Biochemist: The target is an archaeal transcriptional regulator of the Lrp/AsnC family.

Target sequence: MSRMITYVTLYVAADGEKASEVTRRLKELGFETTLGNHDFAFRWKDRDVTPDVVINFVDRVQSKLKGTGVLMHFTTVS

Starting antibody Fv: VH: EVQLVESGGGLVQPGGSLRLSCAASGFALDFFEIVWVRQAPGKGLEWVAFIEPILGLIYYADTMKGRFTISRDNSKNTLYLQMNSLRAEDTAVYYCTRDSAVRDSLYVWGQGTLVTVSS VL: DIQMTQSPSSLSASVGDRVTITCSASSSIDDLYWYQQKPGKSPKPWIYRTSNLESGVPSRFSGSGSGTDFTLTISSLQPEDFATYYCQHDGSSDITFGQGTKVEIK

The two are predicted to dock like this:
């Protein structure tokens, strides 16, 4: 029953991209908003996800959000 | 708006080839699982192939191996299904569909494209 | 690949009837998905992860099960529920559907 999930918490800058626009971009990348300690979640399919795969994913997310001025905290759990 | 649009279907003779396209809009194709599913007239749904997000590992249904090739062009946000050595039993509507990342159901479906294999 | 077997293949029922559709997997699976399809239309996601209704799905629908045996139940059939229902296994290397259950008006 346990799929791995990568959670993101955003820190937006006052003179960076709007939180609503960053949200839209993350949704285009497959994230959904969550309740609780995290802002967004990306659910992996039912397979073992290695640290290298997660790092590659984070690199891609960072590339897609380049220039927005956001800081992102990623947490991957199973 | 999140959308998938299939194209490339048509009438083809047995033994022929056809390439189907699935154009995605409103989301980044390589961040989702994308699946080709077919449905023969009056029959049920049958998966053909899928490609995983990110690393792009590819899986085929046992019955499709060797004849069909799935591929993805991220610069065009488009998925392809190359179908070779077509047979009458490959006649079907071909759908592409995308998962719901949080809920993981096949949430977004295209309208389908009809492939007819006959003499 | 895991094989998914639905029962029955078709059924005739009246408005107001309680309808149960079963889906059996050839080996134990974690989660099951259900889709509704009407003639000439693409399938619609209906129930995800065994028991969760997709947005807009009426509360008369429910899903349950575990291991190899799963059900979709309609507590009081309505005219708009006449459709074909498919169960689906979503695996790490395979995605398989049941053969479908056609629900028809009696």
């Amino acid at each position: 029953m346990s799929r791995m999930i990568t959670y993101v918490t955003l820190y937006v800058a006052a003179d960076g991209e709007k939180a609503s626009e960053v949200t839209r971009r993350l949704k285009e990348l497959g994230f959904e908003t969550t309740l609780g300690n995290h802002d967004f979640a990306f659910r992996w399919k039912d397979r073992d996800v290695t640290p290298d795969v997660v790092i590659n994913f984070v690199d891609r997310v960072q590339s897609k959000l380049k220039g927005t001025g956001v800081l992102m905290h990623f947490t991957t759990v199973s | 708006e999140v959308q998938l649009v299939e194209s490339g279907g048509g009438l083809v003779q047995p033994g022929g080839s056809l390439r189907l396209s699935c154009a995605a809009s409103g989301f980044a194709l390589d961040f989702f699982e994308i699946v080709w599913v077919r449905q023969a007239p009056g029959k049920g749904l049958e998966w053909v192939a899928f490609i995983e997000p990110i690393l792009g590992l590819i899986y085929y249904a046992d019955t499709m191996k060797g004849r069909f090739t799935i591929s993805r062009d991220n610069s065009k946000n488009t998925l392809y299904l190359q179908m070779n050595s077509l047979r009458a039993e490959d006649t079907a509507v071909y759908y592409c569909t995308r998962d719901s990342a949080v809920r993981d159901s096949l949430y977004v479906w295209g309208q389908g494209t009809l492939v007819t294999v006959s003499s | 690949d895991i094989q998914m077997t639905q029962s029955p293949s078709s059924l005739s029922a009246s408005v107001g009837d309680r309808v149960t559709i079963t889906c059996s997997a050839s080996s134990s699976i974690d989660d099951l998905y259900w889709y509704q399809q009407k003639p000439g239309k693409s399938p619609k996601p209906w129930i995800y992860r065994t028991s969760n209704l997709e947005s807009g799905v009426p509360s008369r629908f429910s899903g349950s099960g575990s291991g190899t045996d799963f059900t979709l139940t309609i507590s009081s059939l309505q005219p708009e529920d006449f459709a074909t229902y498919y169960c689906q296994h979503d695996g790490s290397s395979d995605i398989t559907f049941g053969q479908g259950t056609k629900v028809e008006i009696k």

Structural biologist: All structures and binding outcomes here are computational estimates, and none has been measured.

Biochemist: Numbering sequentially along each chain, heavy (HC) and light (LC), the first step swaps HC phenylalanine 27 to histidine. This CDR-H1 ring rests against the target's Glu28. Where does the variant stand?

Structural biologist: Behind the starting design in predicted binding. It has no reliable docked arrangement, so I can only suggest that a smaller, more polar ring suits the site less well.

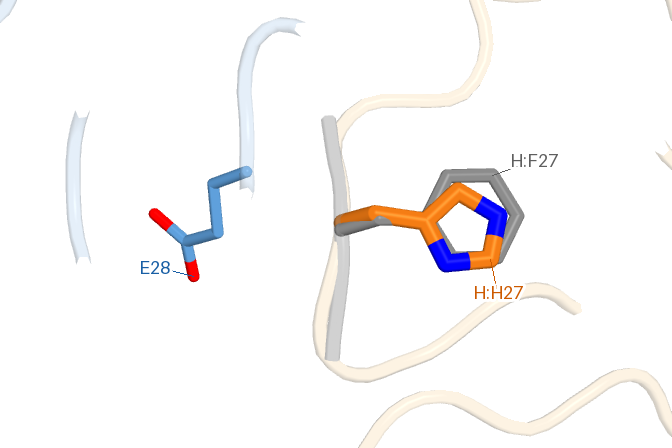
HC phenylalanine 27 to histidine beside target Glu28, with the old side chain gray, the new one orange and the target's residues blue. The close-ups each come from a single predicted structure, whose polar contacts are dashed; the text follows the consensus of the predictions, so the two can differ.

Biochemist: HC Ala101, in CDR-H3, lies against target Gly30. Does swapping alanine 101 to threonine reduce the hold?

Structural biologist: No, the predicted hold is about the same, so alanine stays. Threonine hydrogen-bonds to the backbone of Gly30 and meets target Phe42. Elsewhere, HC Phe32 reaches target Glu28, and a backbone hydrogen bond to target Arg60 passes from HC Ile54 to HC Asp30. Gains and losses may cancel.

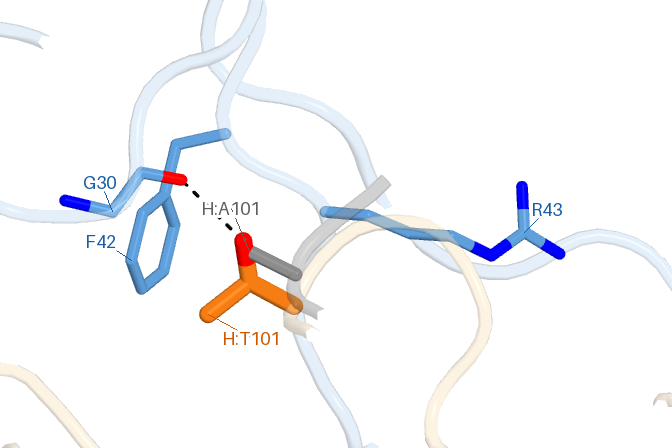
HC alanine 101 to threonine, with target Gly30, Phe42 and Arg43.

Biochemist: LC Ile29, in CDR-L1, makes no lasting contact with the target. Is isoleucine 29 to valine a gain in affinity?

Structural biologist: No, computed affinity is essentially unchanged. Valine makes no lasting contact either, so the missing carbon probably matters little.

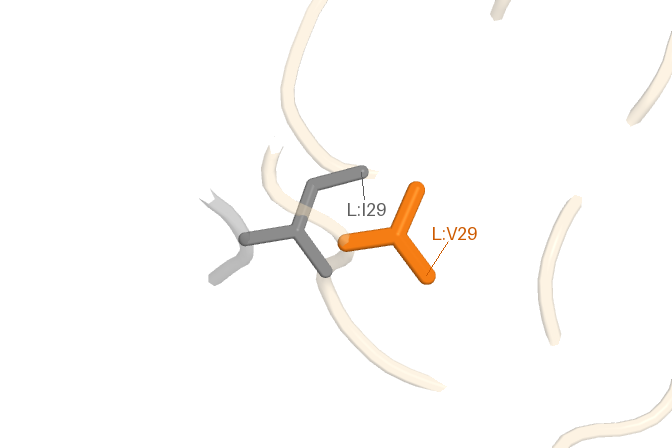
LC isoleucine 29 to valine, with no target residue near enough to draw.

Biochemist: HC Phe31 nestles among target Leu29, Phe57, Arg60, Val61 and Lys64. Where does phenylalanine 31 to methionine leave us?

Structural biologist: Predicted to be level with the start, which we keep. Methionine retains Leu29, Phe57 and Arg60 but lets go of Val61 and Lys64, and the antibody shifts. HC Ile54 loses its bond to Arg60 but meets target Phe42, HC Pro53 meets target Lys45, and HC Arg72 moves away from the like-charged Arg60. A flexible hydrophobic chain seems acceptable, perhaps because the shift compensates.

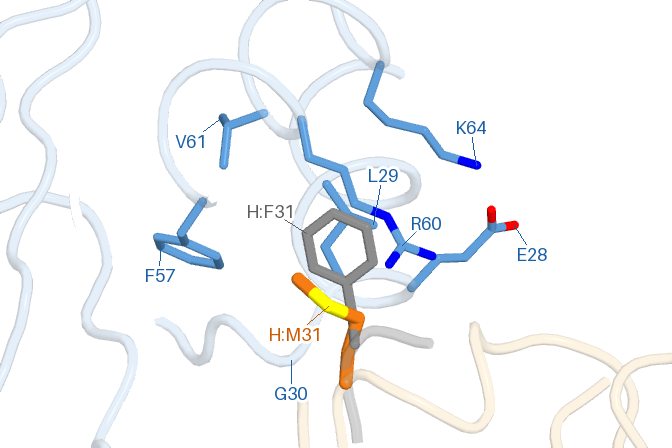
HC phenylalanine 31 to methionine, with target residues including Leu29, Phe57, Arg60, Val61 and Lys64.

Biochemist: Back to the HC ring against target Glu28. Does phenylalanine 27 to tyrosine loosen the grip?

Structural biologist: Yes, the modelled grip weakens, and again no dependable arrangement emerges. Tyrosine and histidine both add polarity, which this position may tolerate poorly.

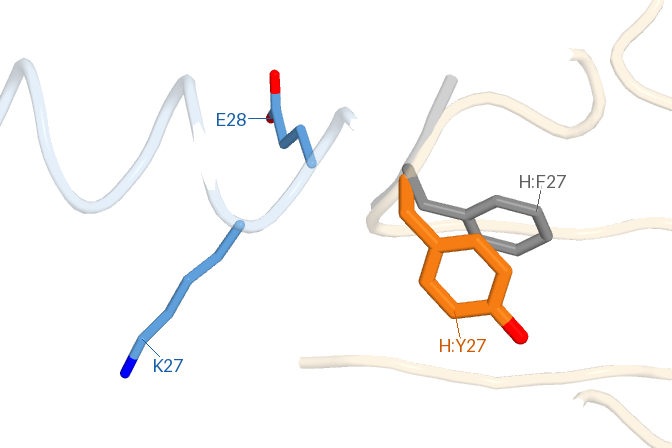
HC phenylalanine 27 to tyrosine, with target Lys27 and Glu28.

Biochemist: In CDR-H2, HC Leu55 leans on target Val53. Does leucine 55 to aspartate raise affinity?

Structural biologist: Yes, predicted affinity improves, and this becomes the best design so far. Aspartate keeps the contact with Val53 and adds a hydrogen bond to target Asn56. The likely benefit is that its carboxylate can accept a bond from the asparagine's amide, which leucine cannot do.

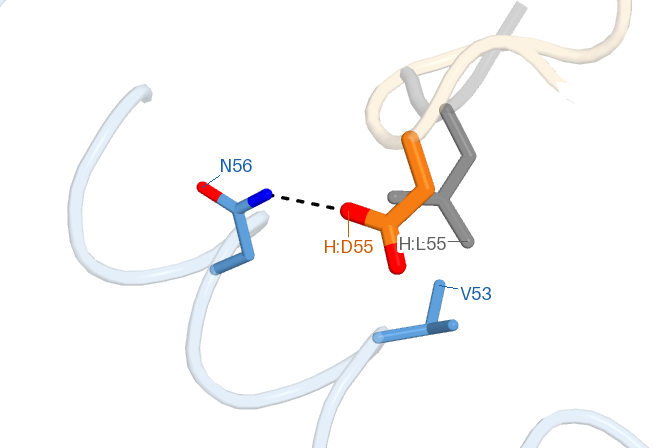
HC leucine 55 to aspartate, with target Val53 and Asn56.

Biochemist: With HC Asp55 in place, HC Ala101 only grazes target Gly30 and Arg43. How does alanine 101 to threonine compare now?

Structural biologist: Far ahead in the predictions, so it is carried forward. Threonine again bonds to the backbone of Gly30, this time with no loss elsewhere, which may be why it pays off. The contacts don't fully explain so large a gain, but they warn that a swap's value can depend on its background.

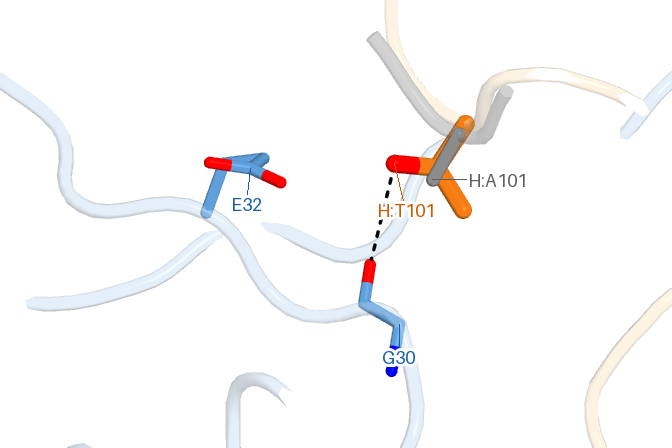
HC alanine 101 to threonine, with target Gly30 and Glu32.

Biochemist: LC Ser92, in CDR-L3, just brushes target Arg47. Does serine 92 to glycine weaken the hold?

Structural biologist: Yes, the computed hold is reduced. Glycine has no stable contact with the target. Losing such a faint touch seems an insufficient reason, so extra flexibility in the loop may contribute.

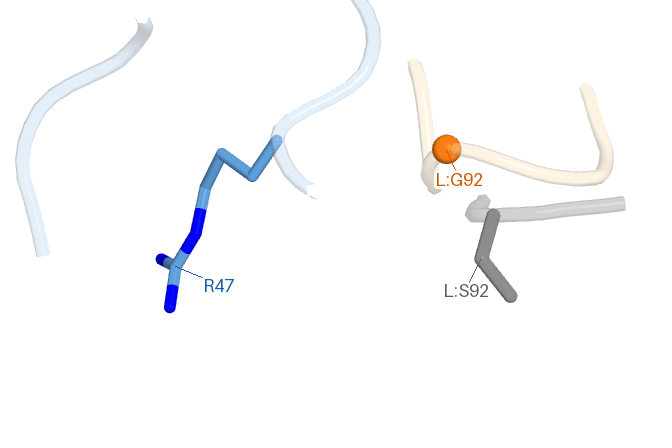
LC serine 92 to glycine, near target Arg47.

Biochemist: HC Phe50 sits against that same target arginine. Is phenylalanine 50 to tyrosine an affinity gain?

Structural biologist: No, it lowers predicted affinity. Tyrosine fails to maintain the contact with Arg47. An aromatic ring is a good partner for arginine, but the added hydroxyl may keep this one from settling in the same place.

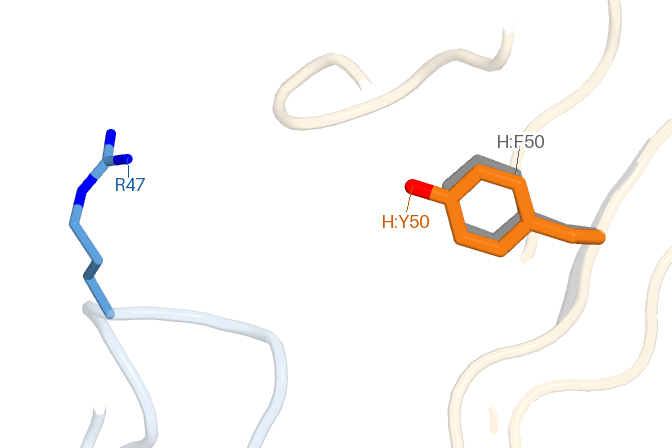
HC phenylalanine 50 to tyrosine, near target Arg47.

Biochemist: HC Ser105, in CDR-H3, has no consistent target partner. Where does serine 105 to isoleucine stand against the best design so far?

Structural biologist: Behind it in modelled binding. Isoleucine finds no partner either, so the contacts offer no explanation. A bulky, branched side chain might disturb the loop's shape.

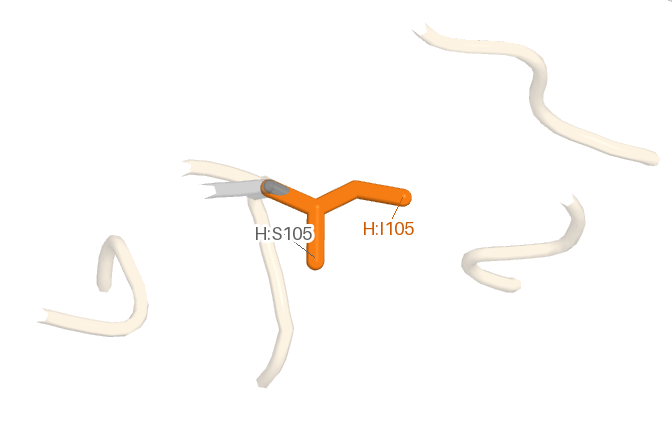
HC serine 105 to isoleucine, with no target residue within drawing range.

Biochemist: In the current design, HC Phe27 only skims target Glu28. Does phenylalanine 27 to tyrosine reduce the hold here?

Structural biologist: Yes, the predicted hold falls sharply. Tyrosine does lie against Glu28, but HC Glu52 now sits near target Asp46, placing negative charges together. Since every replacement at position 27 has fared worse, I suspect phenylalanine helps shape CDR-H1. Closer contact alone is no guarantee of improvement.

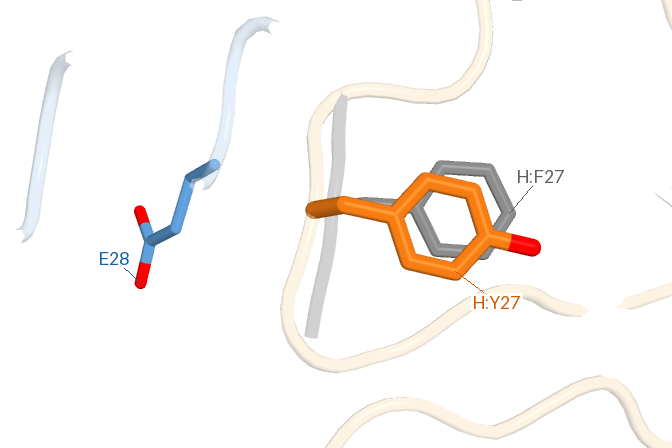
HC phenylalanine 27 to tyrosine, beside target Glu28.

Biochemist: HC Phe32 covers target Leu29 and Gly30. Does phenylalanine 32 to isoleucine improve affinity?

Structural biologist: No, computed affinity drops a long way, and the complex has no trustworthy arrangement. Glycine leaves the target's backbone accessible, and a flat ring may cover that surface in a way that a shorter, branched chain cannot.

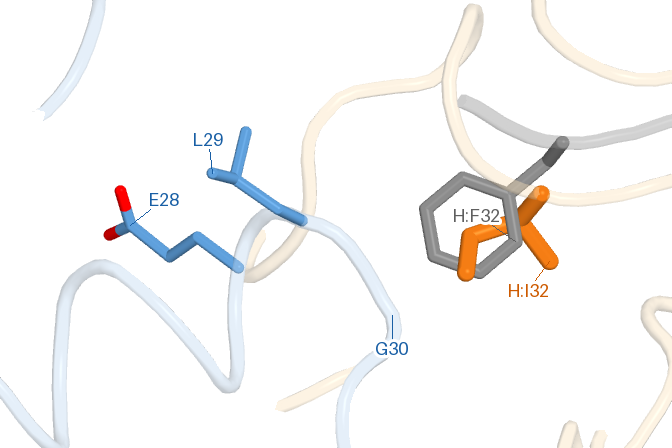
HC phenylalanine 32 to isoleucine, with target Glu28, Leu29 and Gly30.

Biochemist: HC Asp30 forms a salt bridge with target Arg60. Where does aspartate 30 to glutamate come out?

Structural biologist: It is predicted to trail the best design so far. Glutamate bridges to both Arg60 and target Lys64, but the backbone of HC Ile54 loses its hydrogen bond to Arg60. The longer side chain may draw the arginine out of position, costing more than the extra salt bridge supplies.

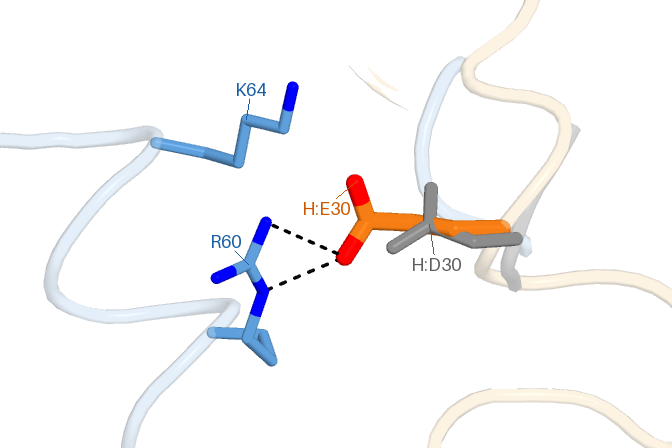
HC aspartate 30 to glutamate, with target Arg60 and Lys64.

Biochemist: HC Asp55 touches target Val53 and bonds to target Asn56. Does aspartate 55 to glutamate slacken the hold?

Structural biologist: Yes, the model gives a weaker hold. Both contacts survive, but HC Glu52 comes close to target Asp46. Reaching the same partners with a longer chain may nudge CDR-H2 toward that repulsion. Length appears to matter here as well as charge.

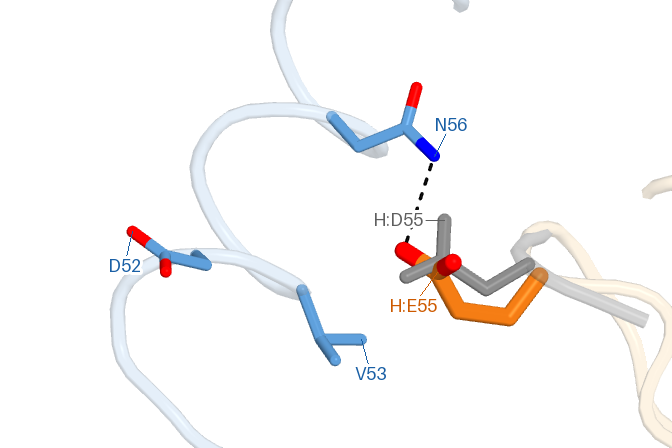
HC aspartate 55 to glutamate, with target Asp52, Val53 and Asn56.

Biochemist: HC Glu52 itself lies against target Arg47. Is glutamate 52 to threonine a gain in affinity?

Structural biologist: Yes, a large predicted gain, making this the best design so far. Threonine rests against target Asp48. HC Asp55 now touches and hydrogen-bonds to target Thr50, and HC Leu57 meets Thr50 too. Arg47 might look like a natural partner for glutamate, but it is flanked by Asp46 and Asp48. A short, neutral residue probably eases repulsion and lets the loop settle closer.

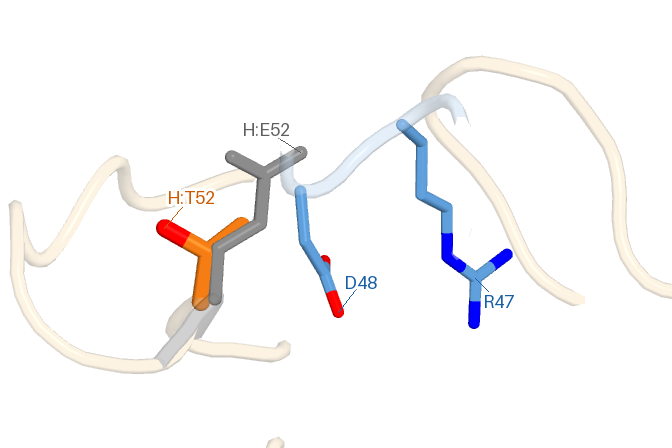
HC glutamate 52 to threonine, with target Arg47 and Asp48.

Biochemist: HC Gly26 makes only glancing contact with target Glu28. How does glycine 26 to histidine compare?

Structural biologist: Level in predicted binding, so glycine stays. Histidine's contact with Glu28 is just as faint, and although HC Ile54 picks up target Trp44, there is no clear benefit. Position 26 seems peripheral.

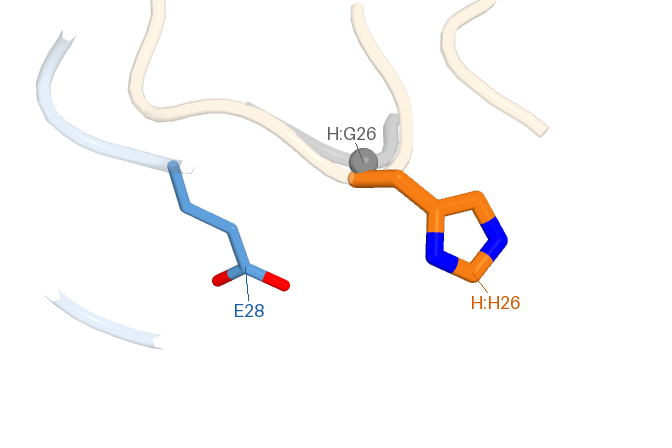
HC glycine 26 to histidine, near target Glu28.

Biochemist: Returning to LC Ser92, at the fringe of target Arg47, does serine 92 to asparagine reduce the hold?

Structural biologist: No, the expected hold is much the same, and serine remains. Asparagine brushes Arg47 as serine does. Set beside the glycine result, this suggests that a small polar side chain is enough, while having none carries a cost.

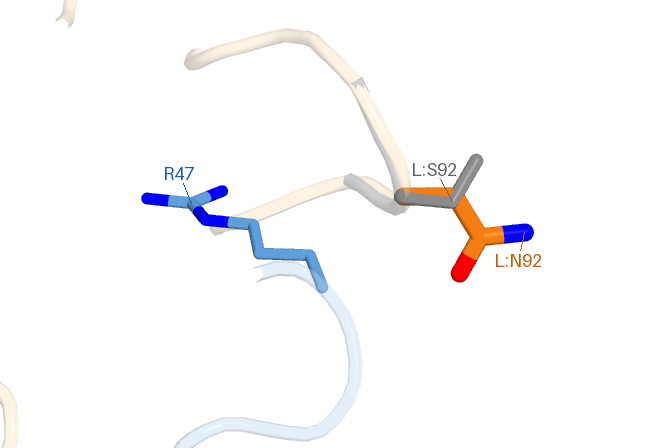
LC serine 92 to asparagine, near target Arg47.

Biochemist: HC Pro53 now sits against target Asp48. Does proline 53 to tyrosine increase affinity?

Structural biologist: No, predicted affinity is much lower. Tyrosine reaches target Phe42, Trp44 and Lys45, bonds to the Lys45 backbone, and uses its own backbone to bond to target Arg60. Other contacts appear too, but HC Thr52 leaves target Asp48 and HC Ile54 leaves target Asn56. Replacing a rigid proline with a large ring probably reshapes CDR-H2 and spoils its fit.

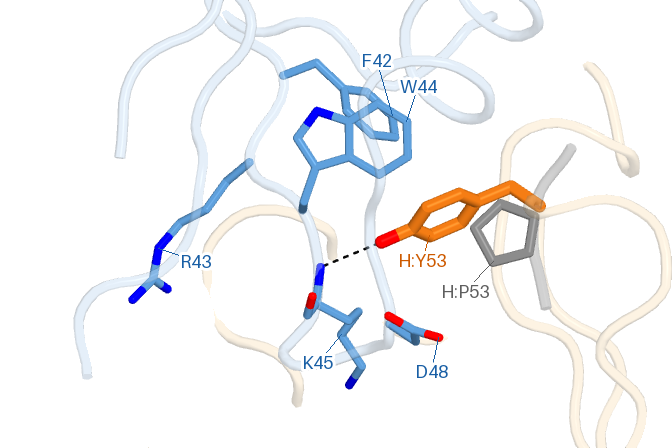
HC proline 53 to tyrosine, with target Phe42, Arg43, Trp44, Lys45 and Asp48.

Biochemist: Which design comes out best overall?

Structural biologist: The one carrying three HC swaps: leucine 55 to aspartate, alanine 101 to threonine and glutamate 52 to threonine. It is predicted to bind far better than the start, and its interface is modelled with confidence.

Final sequence: VH: EVQLVESGGGLVQPGGSLRLSCAASGFALDFFEIVWVRQAPGKGLEWVAFITPIDGLIYYADTMKGRFTISRDNSKNTLYLQMNSLRAEDTAVYYCTRDSTVRDSLYVWGQGTLVTVSS VL: DIQMTQSPSSLSASVGDRVTITCSASSSIDDLYWYQQKPGKSPKPWIYRTSNLESGVPSRFSGSGSGTDFTLTISSLQPEDFATYYCQHDGSSDITFGQGTKVEIK

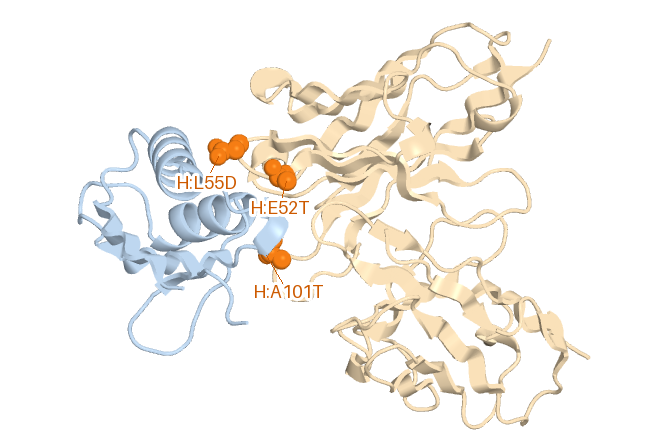
The whole final complex, with the target pale blue, the antibody pale orange and the side chains that differ from the start as orange spheres.

Biochemist: What does this target want from a binder?

Structural biologist: The predictions favor hydrophobic cover over the target's Leu29, Gly30, Phe57 and Val61. That means phenylalanine at HC 32, and phenylalanine or methionine at HC 31, with phenylalanine kept at HC 27 beside target Glu28. Target Arg60 is best served by a short acid at HC 30 and the backbone bond from HC Ile54.

In CDR-H2, they favor phenylalanine at 50 against target Arg47, a small neutral residue at 52 and proline at 53 against target Asp48, and aspartate at 55 for target Thr50 and Asn56. Threonine is preferred at HC 101 once Asp55 is present, although its bond to target Gly30 is not a consistent feature of the final model.

The target's basic residues meet acids: Lys45 and Arg47 pair with HC Glu33 and LC Asp90, Lys45 also with HC Asp99, and Arg3 with HC Asp104. No swap tests those pairs, so their importance is inferred from the structure.

The predictions argue against glutamate at HC 52 near the target's aspartates, longer acids at HC 30 or 55, polar rings at HC 27 or 50, isoleucine at HC 32 or 105, and glycine at LC 92. Above all, they discourage buying extra contacts, as tyrosine does at HC 53, at the expense of a loop that already fits.